The target is a UspA domain protein from Chloroflexota, a member of the universal stress protein family. The sequence used may represent one domain of the protein.

Target sequence: MLPWRREEHPTGIDKFRGILVAIGDNPMDEAVVKFACWLTKGTKTPIYAVHVIEMPWTEPVDASPDEDVSIRADKVLERAQAIADSIGARIDLDLLQARTAGTAIVDEATARDCDLIVVGLPYKRKHGEYYMGTTIPYILEHAPMKVIVLRGTQS

The site centres on an exposed β-strand, target residues 146–152, flanked by hydrophobic patches around Phe35, Trp38 and Leu39 on one side and Met132, Pro137 and Leu140 on the other. The starting design is a 63-residue minibinder that pairs its first strand with the target strand and covers these patches with its first and second helices, respectively.

Starting binder sequence: MRRSRGRLAVFMYNKSRNRVYIIYDDPDGADGSEEARERIREALAEGPGSPSVSLEEFLDLDR

Structure prediction before any mutation:
């Protein structure tokens, strides 16, 4: 028996077949995971939280990442799971290796039949400047589904 | 006060309309989360109303 299976008013989000959340690309991970979980609360919409390790062209794309990179990737996934657990939400985690994160995110969202991609874009910080880079523009220009850009100053 | 703490803004790109919609902007971190959720859910279900900007304008925010 699933405690959240009671009849509720349908939302457009209930009709979504999946939501992909990109994590680990900036400090917005907590915000984007909480946002997706909050947005889908009370629905059966699956959430796929995906982290992409970008592999340098000097290595095969399927090479083992450096130990430091692997440890950071594991922590990104562990944090996302902990956030979902803290609010009683279910997410599916995945770790990808690719040459470019934007392509991998769009391809994964398509492969999982997602209706929405959620990405985070922090505002500038005093000691660290953030800019859009190439990942978010690529996703916006190439994704065949809706894209939410969540913008904030959370740490 | 130079900047808002805890600012959260939600932008939604609709590719079929080629528009980026500003569907939530809470520069002061005020309590508006239930209203924001309803607006976001409505925008996702039916497509958003105004305001919106072009994709080019949105991408120019960091240039």
């Amino acid at each position: 028996m699933l405690p959240w299976r009671r009849e509720e008013h349908p939302t457009g989000i209930d009709k979504f077949r999946g939501i992909l959340v990109a994590i680990g690309d900036n400090p917005m991970d907590e915000a984007v995971v909480k946002f997706a979980c909050w947005l889908t609360k009370g629905t059966k919409t699956p959430i796929y939280a995906v982290h992409v390790i970008e592999m340098p062209w000097t290595e095969p794309v399927d090479a083992s990442p450096d130990e430091d990179v692997s440890i950071r990737a594991d922590k990104v996934l562990e944090r996302a799971q902990a956030i979902a657990d803290s609010i009683g939400a279910r997410i599916d985690l995945d770790l990808l290796q690719a040459r470019t994160a934007g392509t991998a995110i769009v391809d994964e969202a398509t492969a999982r039949d997602c209706d929405l991609i959620v990405v985070g874009l922090p505002y500038k910080r005093k000691h660290g400047e953030y800019y859009m880079g190439t990942t978010i523009p690529y996703i916006l220009e190439h994704a065949p589904m809706k894209v939410i850009v969540l913008r904030g100053t959370q740490s | 006060m130079r900047r808002s703490r805890g600012r959260l803004a939600v932008f939604m790109y609709n590719k079929s309309r080629n528009r980026v919609y500003i569907i939530y902007d809470d520069p002061d971190g005020a309590d508006g989360s239930e209203e924001a959720r309803e607006r976001i859910r409505e925008a996702l279900a039916e497509g958003p109303g105004s305001p919106s900007v072009s994709l080019e304008e949105f991408l120019d925010l960091d240039r």

All structures and effects on binding described here are computed, not measured. Each design mutates the best design so far and is compared with it; only improvements are carried forward.

Phe11→Ile/Leu44→Phe gives a predicted loss. Originally, binder Phe11 lies against target Arg151, while binder Leu44 sits among target Leu39, Leu116 and Ile148. The mutant cannot be placed reliably, so the contacts offer no explanation.

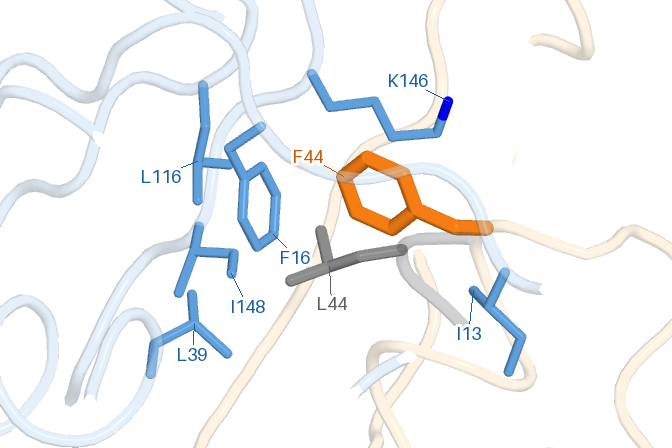
Leu44→Phe near target Leu39, Leu116 and Ile148, with the old side chain gray, the new one orange and target residues blue. These views use one predicted model apiece and draw its polar contacts as dashes; only those that persist from model to model count as bonds in the text.

With Val10→Leu/Leu44→Gln, the modelled interface deteriorates. Binder Leu10 adds target Leu150 to its existing partners, but Gln44 leaves the hydrophobic cluster for target Phe16. A polar amide plausibly suits that cluster poorly, although neither mutation is isolated.

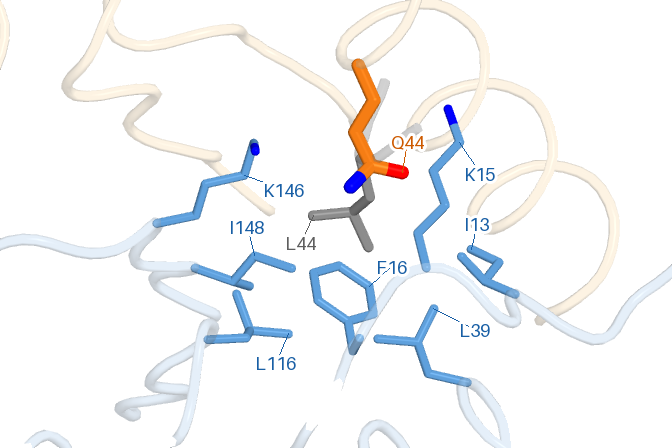
Leu44→Gln with target Phe16, Leu39, Leu116 and Ile148.

Ala9→Asp leaves predicted binding about the same. The new strand residue hydrogen-bonds to target Tyr123 while binder Arg7 stops doing so, which suggests an even exchange.

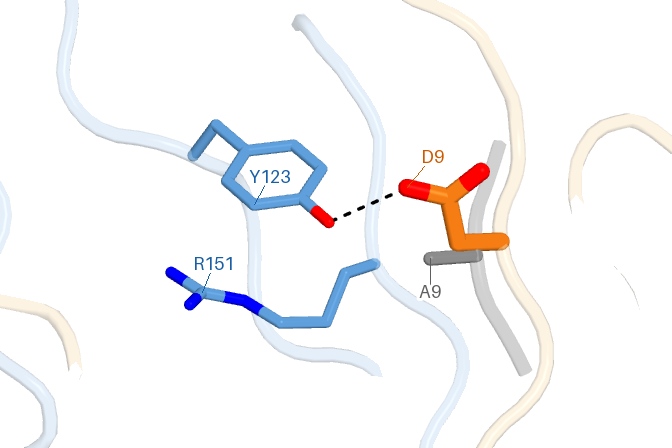
Ala9→Asp with target Tyr123 and Arg151.

Ala9→Thr/Phe11→Tyr produces a predicted gain and becomes the best design so far. Both positions keep their backbone pairing. Binder Thr9 adds a hydrogen bond and packing with target Tyr123, and Tyr11 now touches target Val149 as well as Arg151. Either or both may contribute.

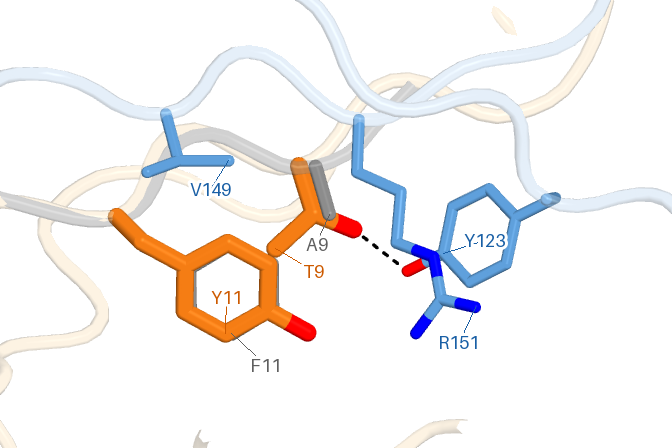
Ala9→Thr/Phe11→Tyr with target Tyr123, Val149 and Arg151.

Gly32→Thr/Phe58→Val brings a predicted loss. Binder Thr32 adds packing against target Trp38. In the second helix, however, Phe58 covered target Met132, Leu140 and Val149, whereas valine only grazes the first two, probably leaving this patch underfilled.

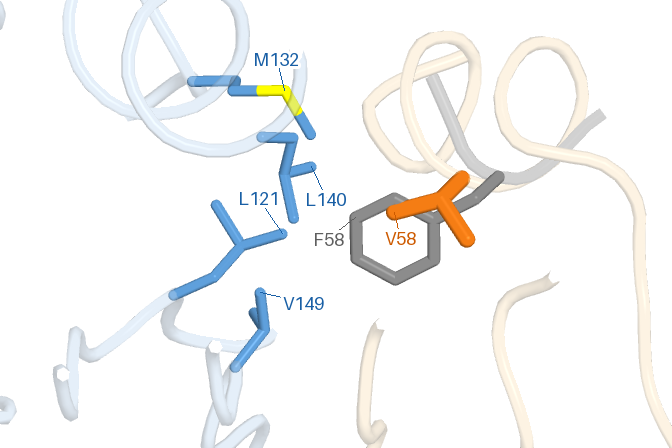
Phe58→Val with target Met132, Leu140 and Val149.

The modelled interface deteriorates with Leu8→Ala/Ala36→Arg. The two positions still touch target Leu150 and Trp38, respectively, but binder Arg7 and Thr9 lose their hydrogen bonds to target Tyr123. The smaller side chain at position 8 may anchor the strand less firmly.

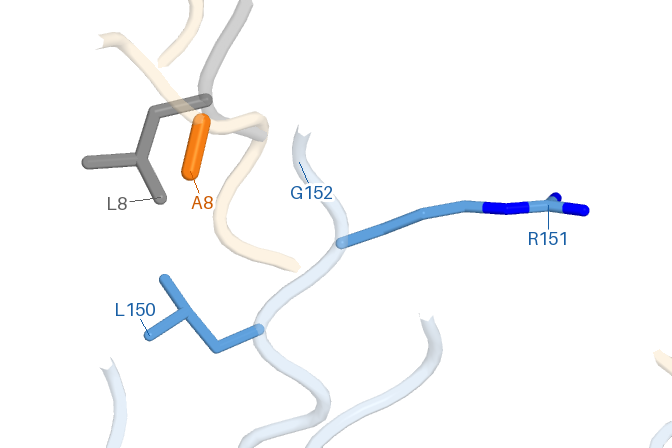
Leu8→Ala with target Leu150, Arg151 and Gly152.

Tyr13→Val alone causes a predicted loss. This strand position keeps its backbone pairing with target Val147 and its contact with target Leu140. The contacts do not explain the result, though valine offers less surface than an aromatic ring.

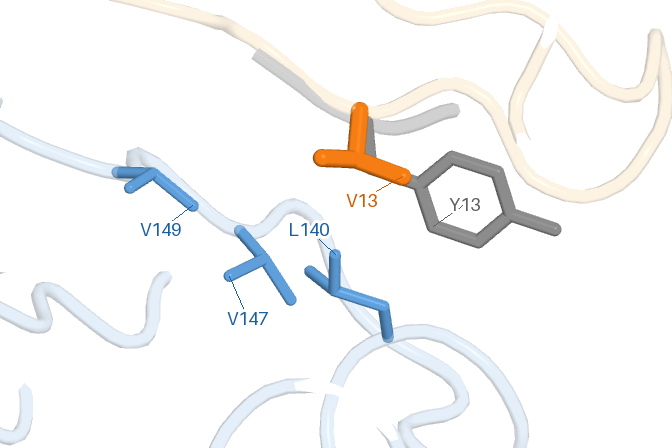
Tyr13→Val with target Leu140, Val147 and Val149.

For Thr9→Leu/Arg41→Thr, the outcome is a predicted loss. Binder Leu9 has no hydroxyl and gives up target Tyr123. In the first helix, Thr41 lacks the hydrogen bonds that arginine made to the backbone of target Leu39 and Lys41. Both losses may matter.

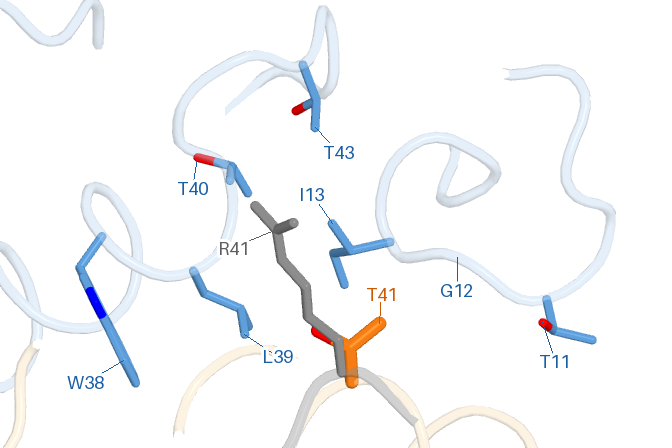
Arg41→Thr with target Thr11, Gly12, Ile13 and Leu39.

Arg2→Ile/Leu59→Ile makes little predicted difference. Near the binder's N-terminus, Ile2 gives up a salt bridge to target Glu30, but removes a like charge beside target Lys34 and reaches target Phe35 and Trp38. These effects may cancel. Binder Ile59 retains target Pro137.

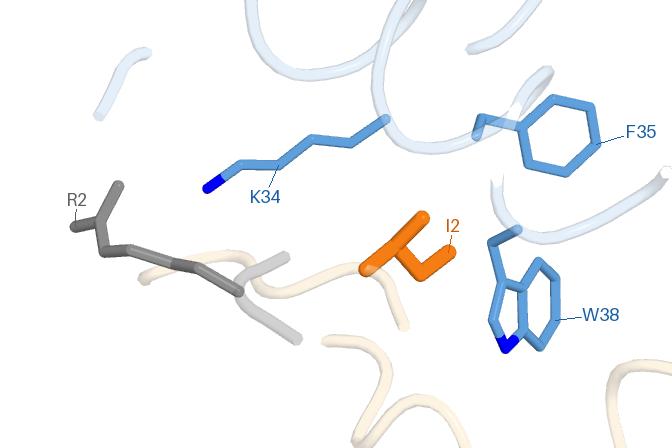
Arg2→Ile with target Lys34, Phe35 and Trp38, the old binder overlaid on the new pose.

Under Arg2→Gln/Val10→Leu, the modelled interface deteriorates. Binder Gln2 loses the salt bridge and finds no stable replacement, while Leu10 trades target Ile148 for Leu150. Leucine also favors strands less than valine does, but the two effects cannot be separated.

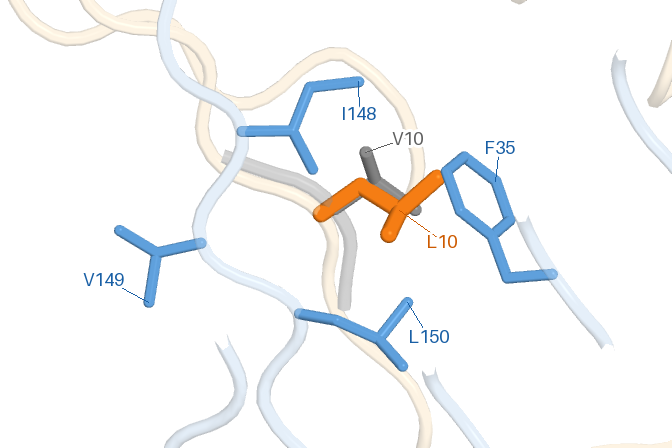
Val10→Leu with target Phe35, Ile148 and Leu150.

Arg41→Gln is essentially neutral in the prediction. Glutamine makes fewer contacts but still touches target Ile13 and hydrogen-bonds to the backbone of target Leu39. Binder Arg37 gains backbone bonds nearby and may compensate, so a charge at position 41 appears dispensable.

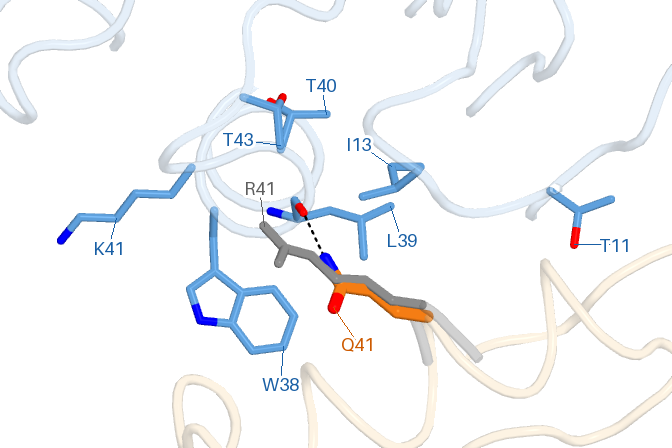
Arg41→Gln with target Ile13, Leu39 and Lys41.

Ala36→Val/Leu44→Tyr yields no clear predicted change. Binder Val36 stays against target Trp38, while Tyr44 leaves the hydrophobic cluster to lie against target Phe16 and Lys146. The ring may recover there what it gives up.

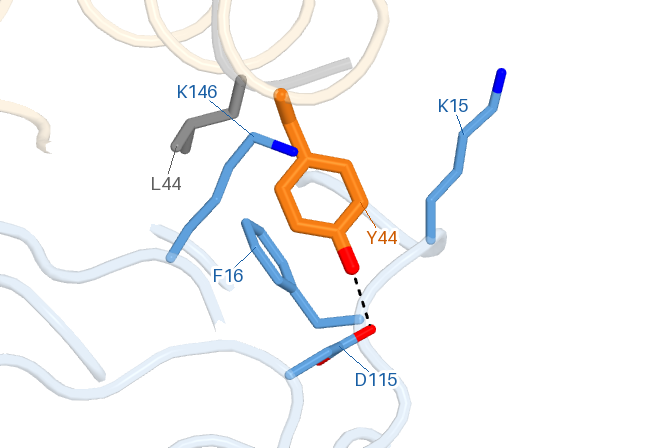
Leu44→Tyr with target Phe16 and Lys146, the old binder overlaid on the new pose.

With Gly32→Pro, the modelled interface improves, and the mutation is carried forward. In the loop before the first helix, a backbone hydrogen bond to target Trp38 gives way to packing against that residue. Proline rings sit well on aromatic side chains, and this one may also stiffen the loop.

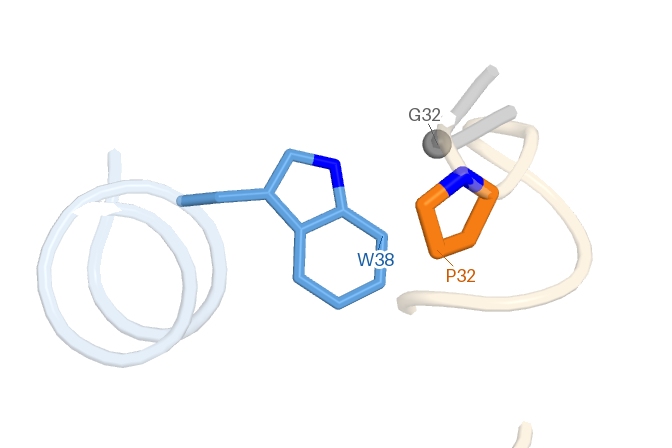
Gly32→Pro with target Trp38.

Gly6→Ser/Leu8→Thr results in a predicted loss. Binder position 6 still only brushes target Thr153, and position 8 still meets target Leu150. The contacts reveal no cause, although threonine, like alanine, presents less hydrophobic surface than leucine.

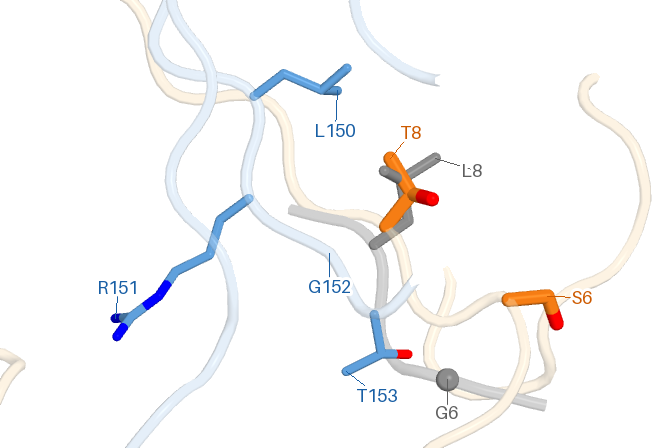
Gly6→Ser/Leu8→Thr with target Leu150 and Thr153.

Leu55→Glu/Leu59→Ile leads to a large predicted loss. Binder Glu55 places a charge against hydrophobic target Leu140, Ile59 makes only glancing contact with target Met132 and Pro137, and binder Leu8 loses target Leu150. Because Ile59 was tolerated in an earlier pairing, the glutamate is the likelier cause.

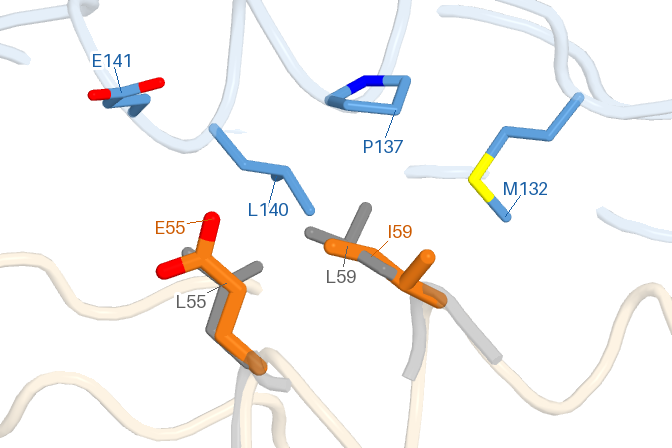
Leu55→Glu/Leu59→Ile with target Met132, Pro137, Leu140 and Glu141.

Lys15→Pro/Asp62→Ile gives a predicted gain and is carried forward. Just past the binder strand, Pro15 exchanges a hydrogen bond to the backbone of target Glu141 for packing along target Pro144, Met145 and Lys146. In the second helix, Ile62 gives up a salt bridge to target Arg151 but nestles among target Leu121, Met132 and Arg151. Nonpolar burial seems to outweigh the lost polar bonds, though each mutation's share is unknown.

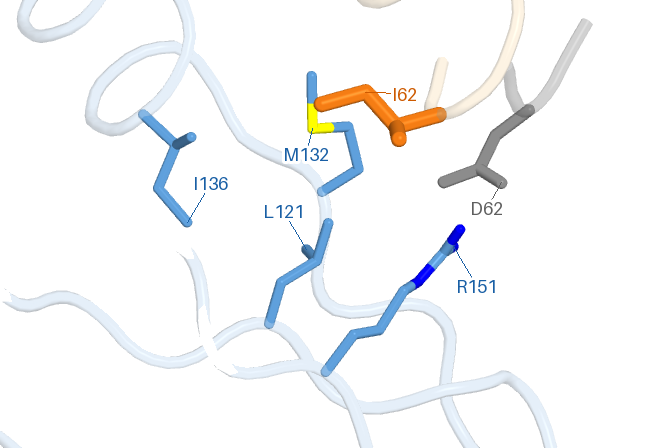
Asp62→Ile with target Leu121, Met132 and Arg151, the old binder overlaid on the new pose.

The modelled interface deteriorates on introducing Ser33→Leu/Ala36→Gly. Binder Leu33 engages target Phe35 and Trp38, which serine hardly reached, but binder Pro32 loses Trp38. Position 36 makes no lasting contact before or after, although glycine may destabilize the helix.

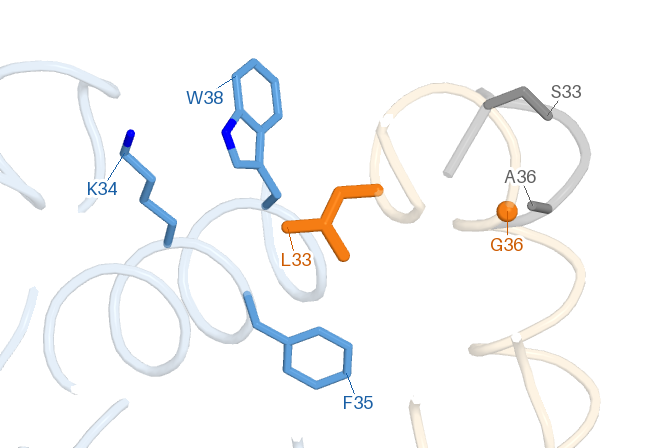
Ser33→Leu/Ala36→Gly with target Phe35 and Trp38, the old binder overlaid on the new pose.

Ala45→Thr/Arg63→Val leaves the prediction largely unchanged. In the first helix, Thr45 gains a hydrogen bond to the backbone of target Thr11 and packing with target Gly12, Ile13 and Phe16. The binder's terminal residue loses its backbone bond to target Tyr130, possibly offsetting this.

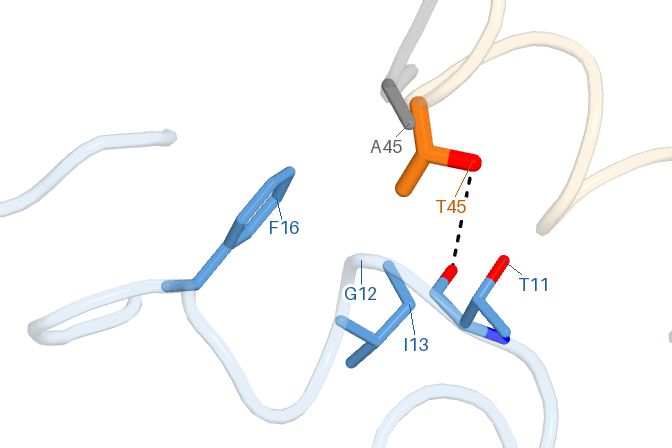
Ala45→Thr with target Thr11, Gly12, Ile13 and Phe16.

Pro15→Leu/Arg41→Ile incurs a predicted loss. Binder Leu15 keeps target Pro144 but not Met145 or Lys146. Binder Ile41 still touches target Ile13 and Leu39, yet its side chain cannot hydrogen-bond to the target backbone as arginine and glutamine do. Either change could be responsible.

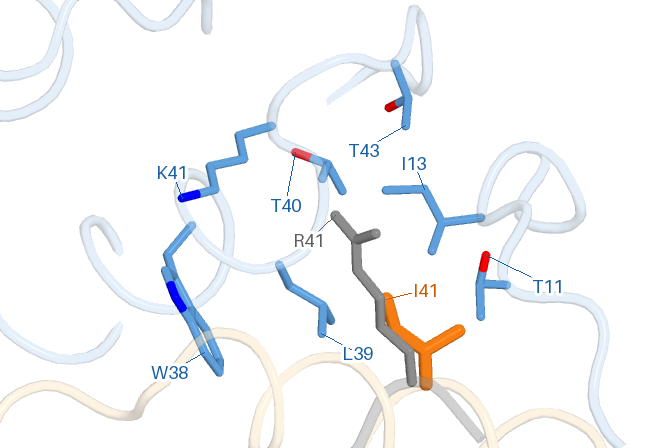
Arg41→Ile with target Ile13, Leu39 and Lys41.

The best design overall carries Ala9→Thr/Phe11→Tyr/Lys15→Pro/Gly32→Pro/Asp62→Ile. It shows a large predicted gain over the start, and its interface is modelled with confidence.

Final binder sequence: MRRSRGRLTVYMYNPSRNRVYIIYDDPDGADPSEEARERIREALAEGPGSPSVSLEEFLDLIR

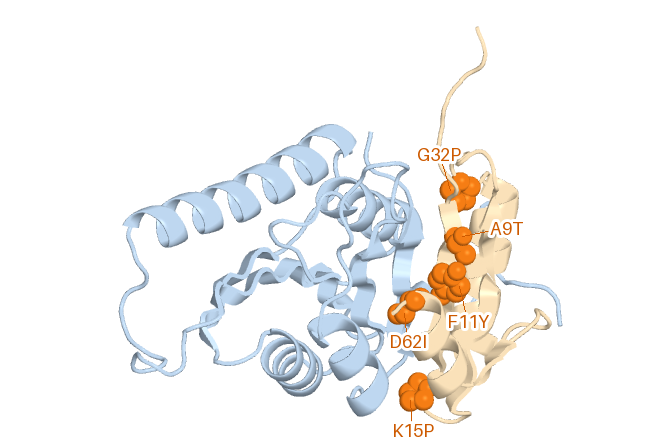
The whole final complex, with the target pale blue, the binder pale orange and side chains that differ from the start as orange spheres.

For this target, the predictions favor a binder strand whose positions 9, 11 and 13 pair with the backbone of target Arg151, Val149 and Val147. The preferred side chains are threonine at 9, bonding to target Tyr123, and aromatics at 11 and 13, with leucine at 8 and valine at 10. Prolines suit binder loop positions 15 and 32, against target residues 144–146 and Trp38, respectively.

In the first helix, the models favor hydrophobic residues at binder positions 40 and 44, facing the target's Phe35 and Leu39 region, with tyrosine tolerated at 44. Position 41 appears to need a long hydrogen-bond donor such as arginine or glutamine. In the second helix, they favor nonpolar side chains at 55, 58, 59 and 62, covering target Leu140, Pro137, Met132 and Leu121. They disfavor shrinking binder Tyr13 and, less certainly because the mutations came in pairs, shrinking Leu8 or Phe58, placing glutamine at 44 and, above all, introducing an acidic residue at 55.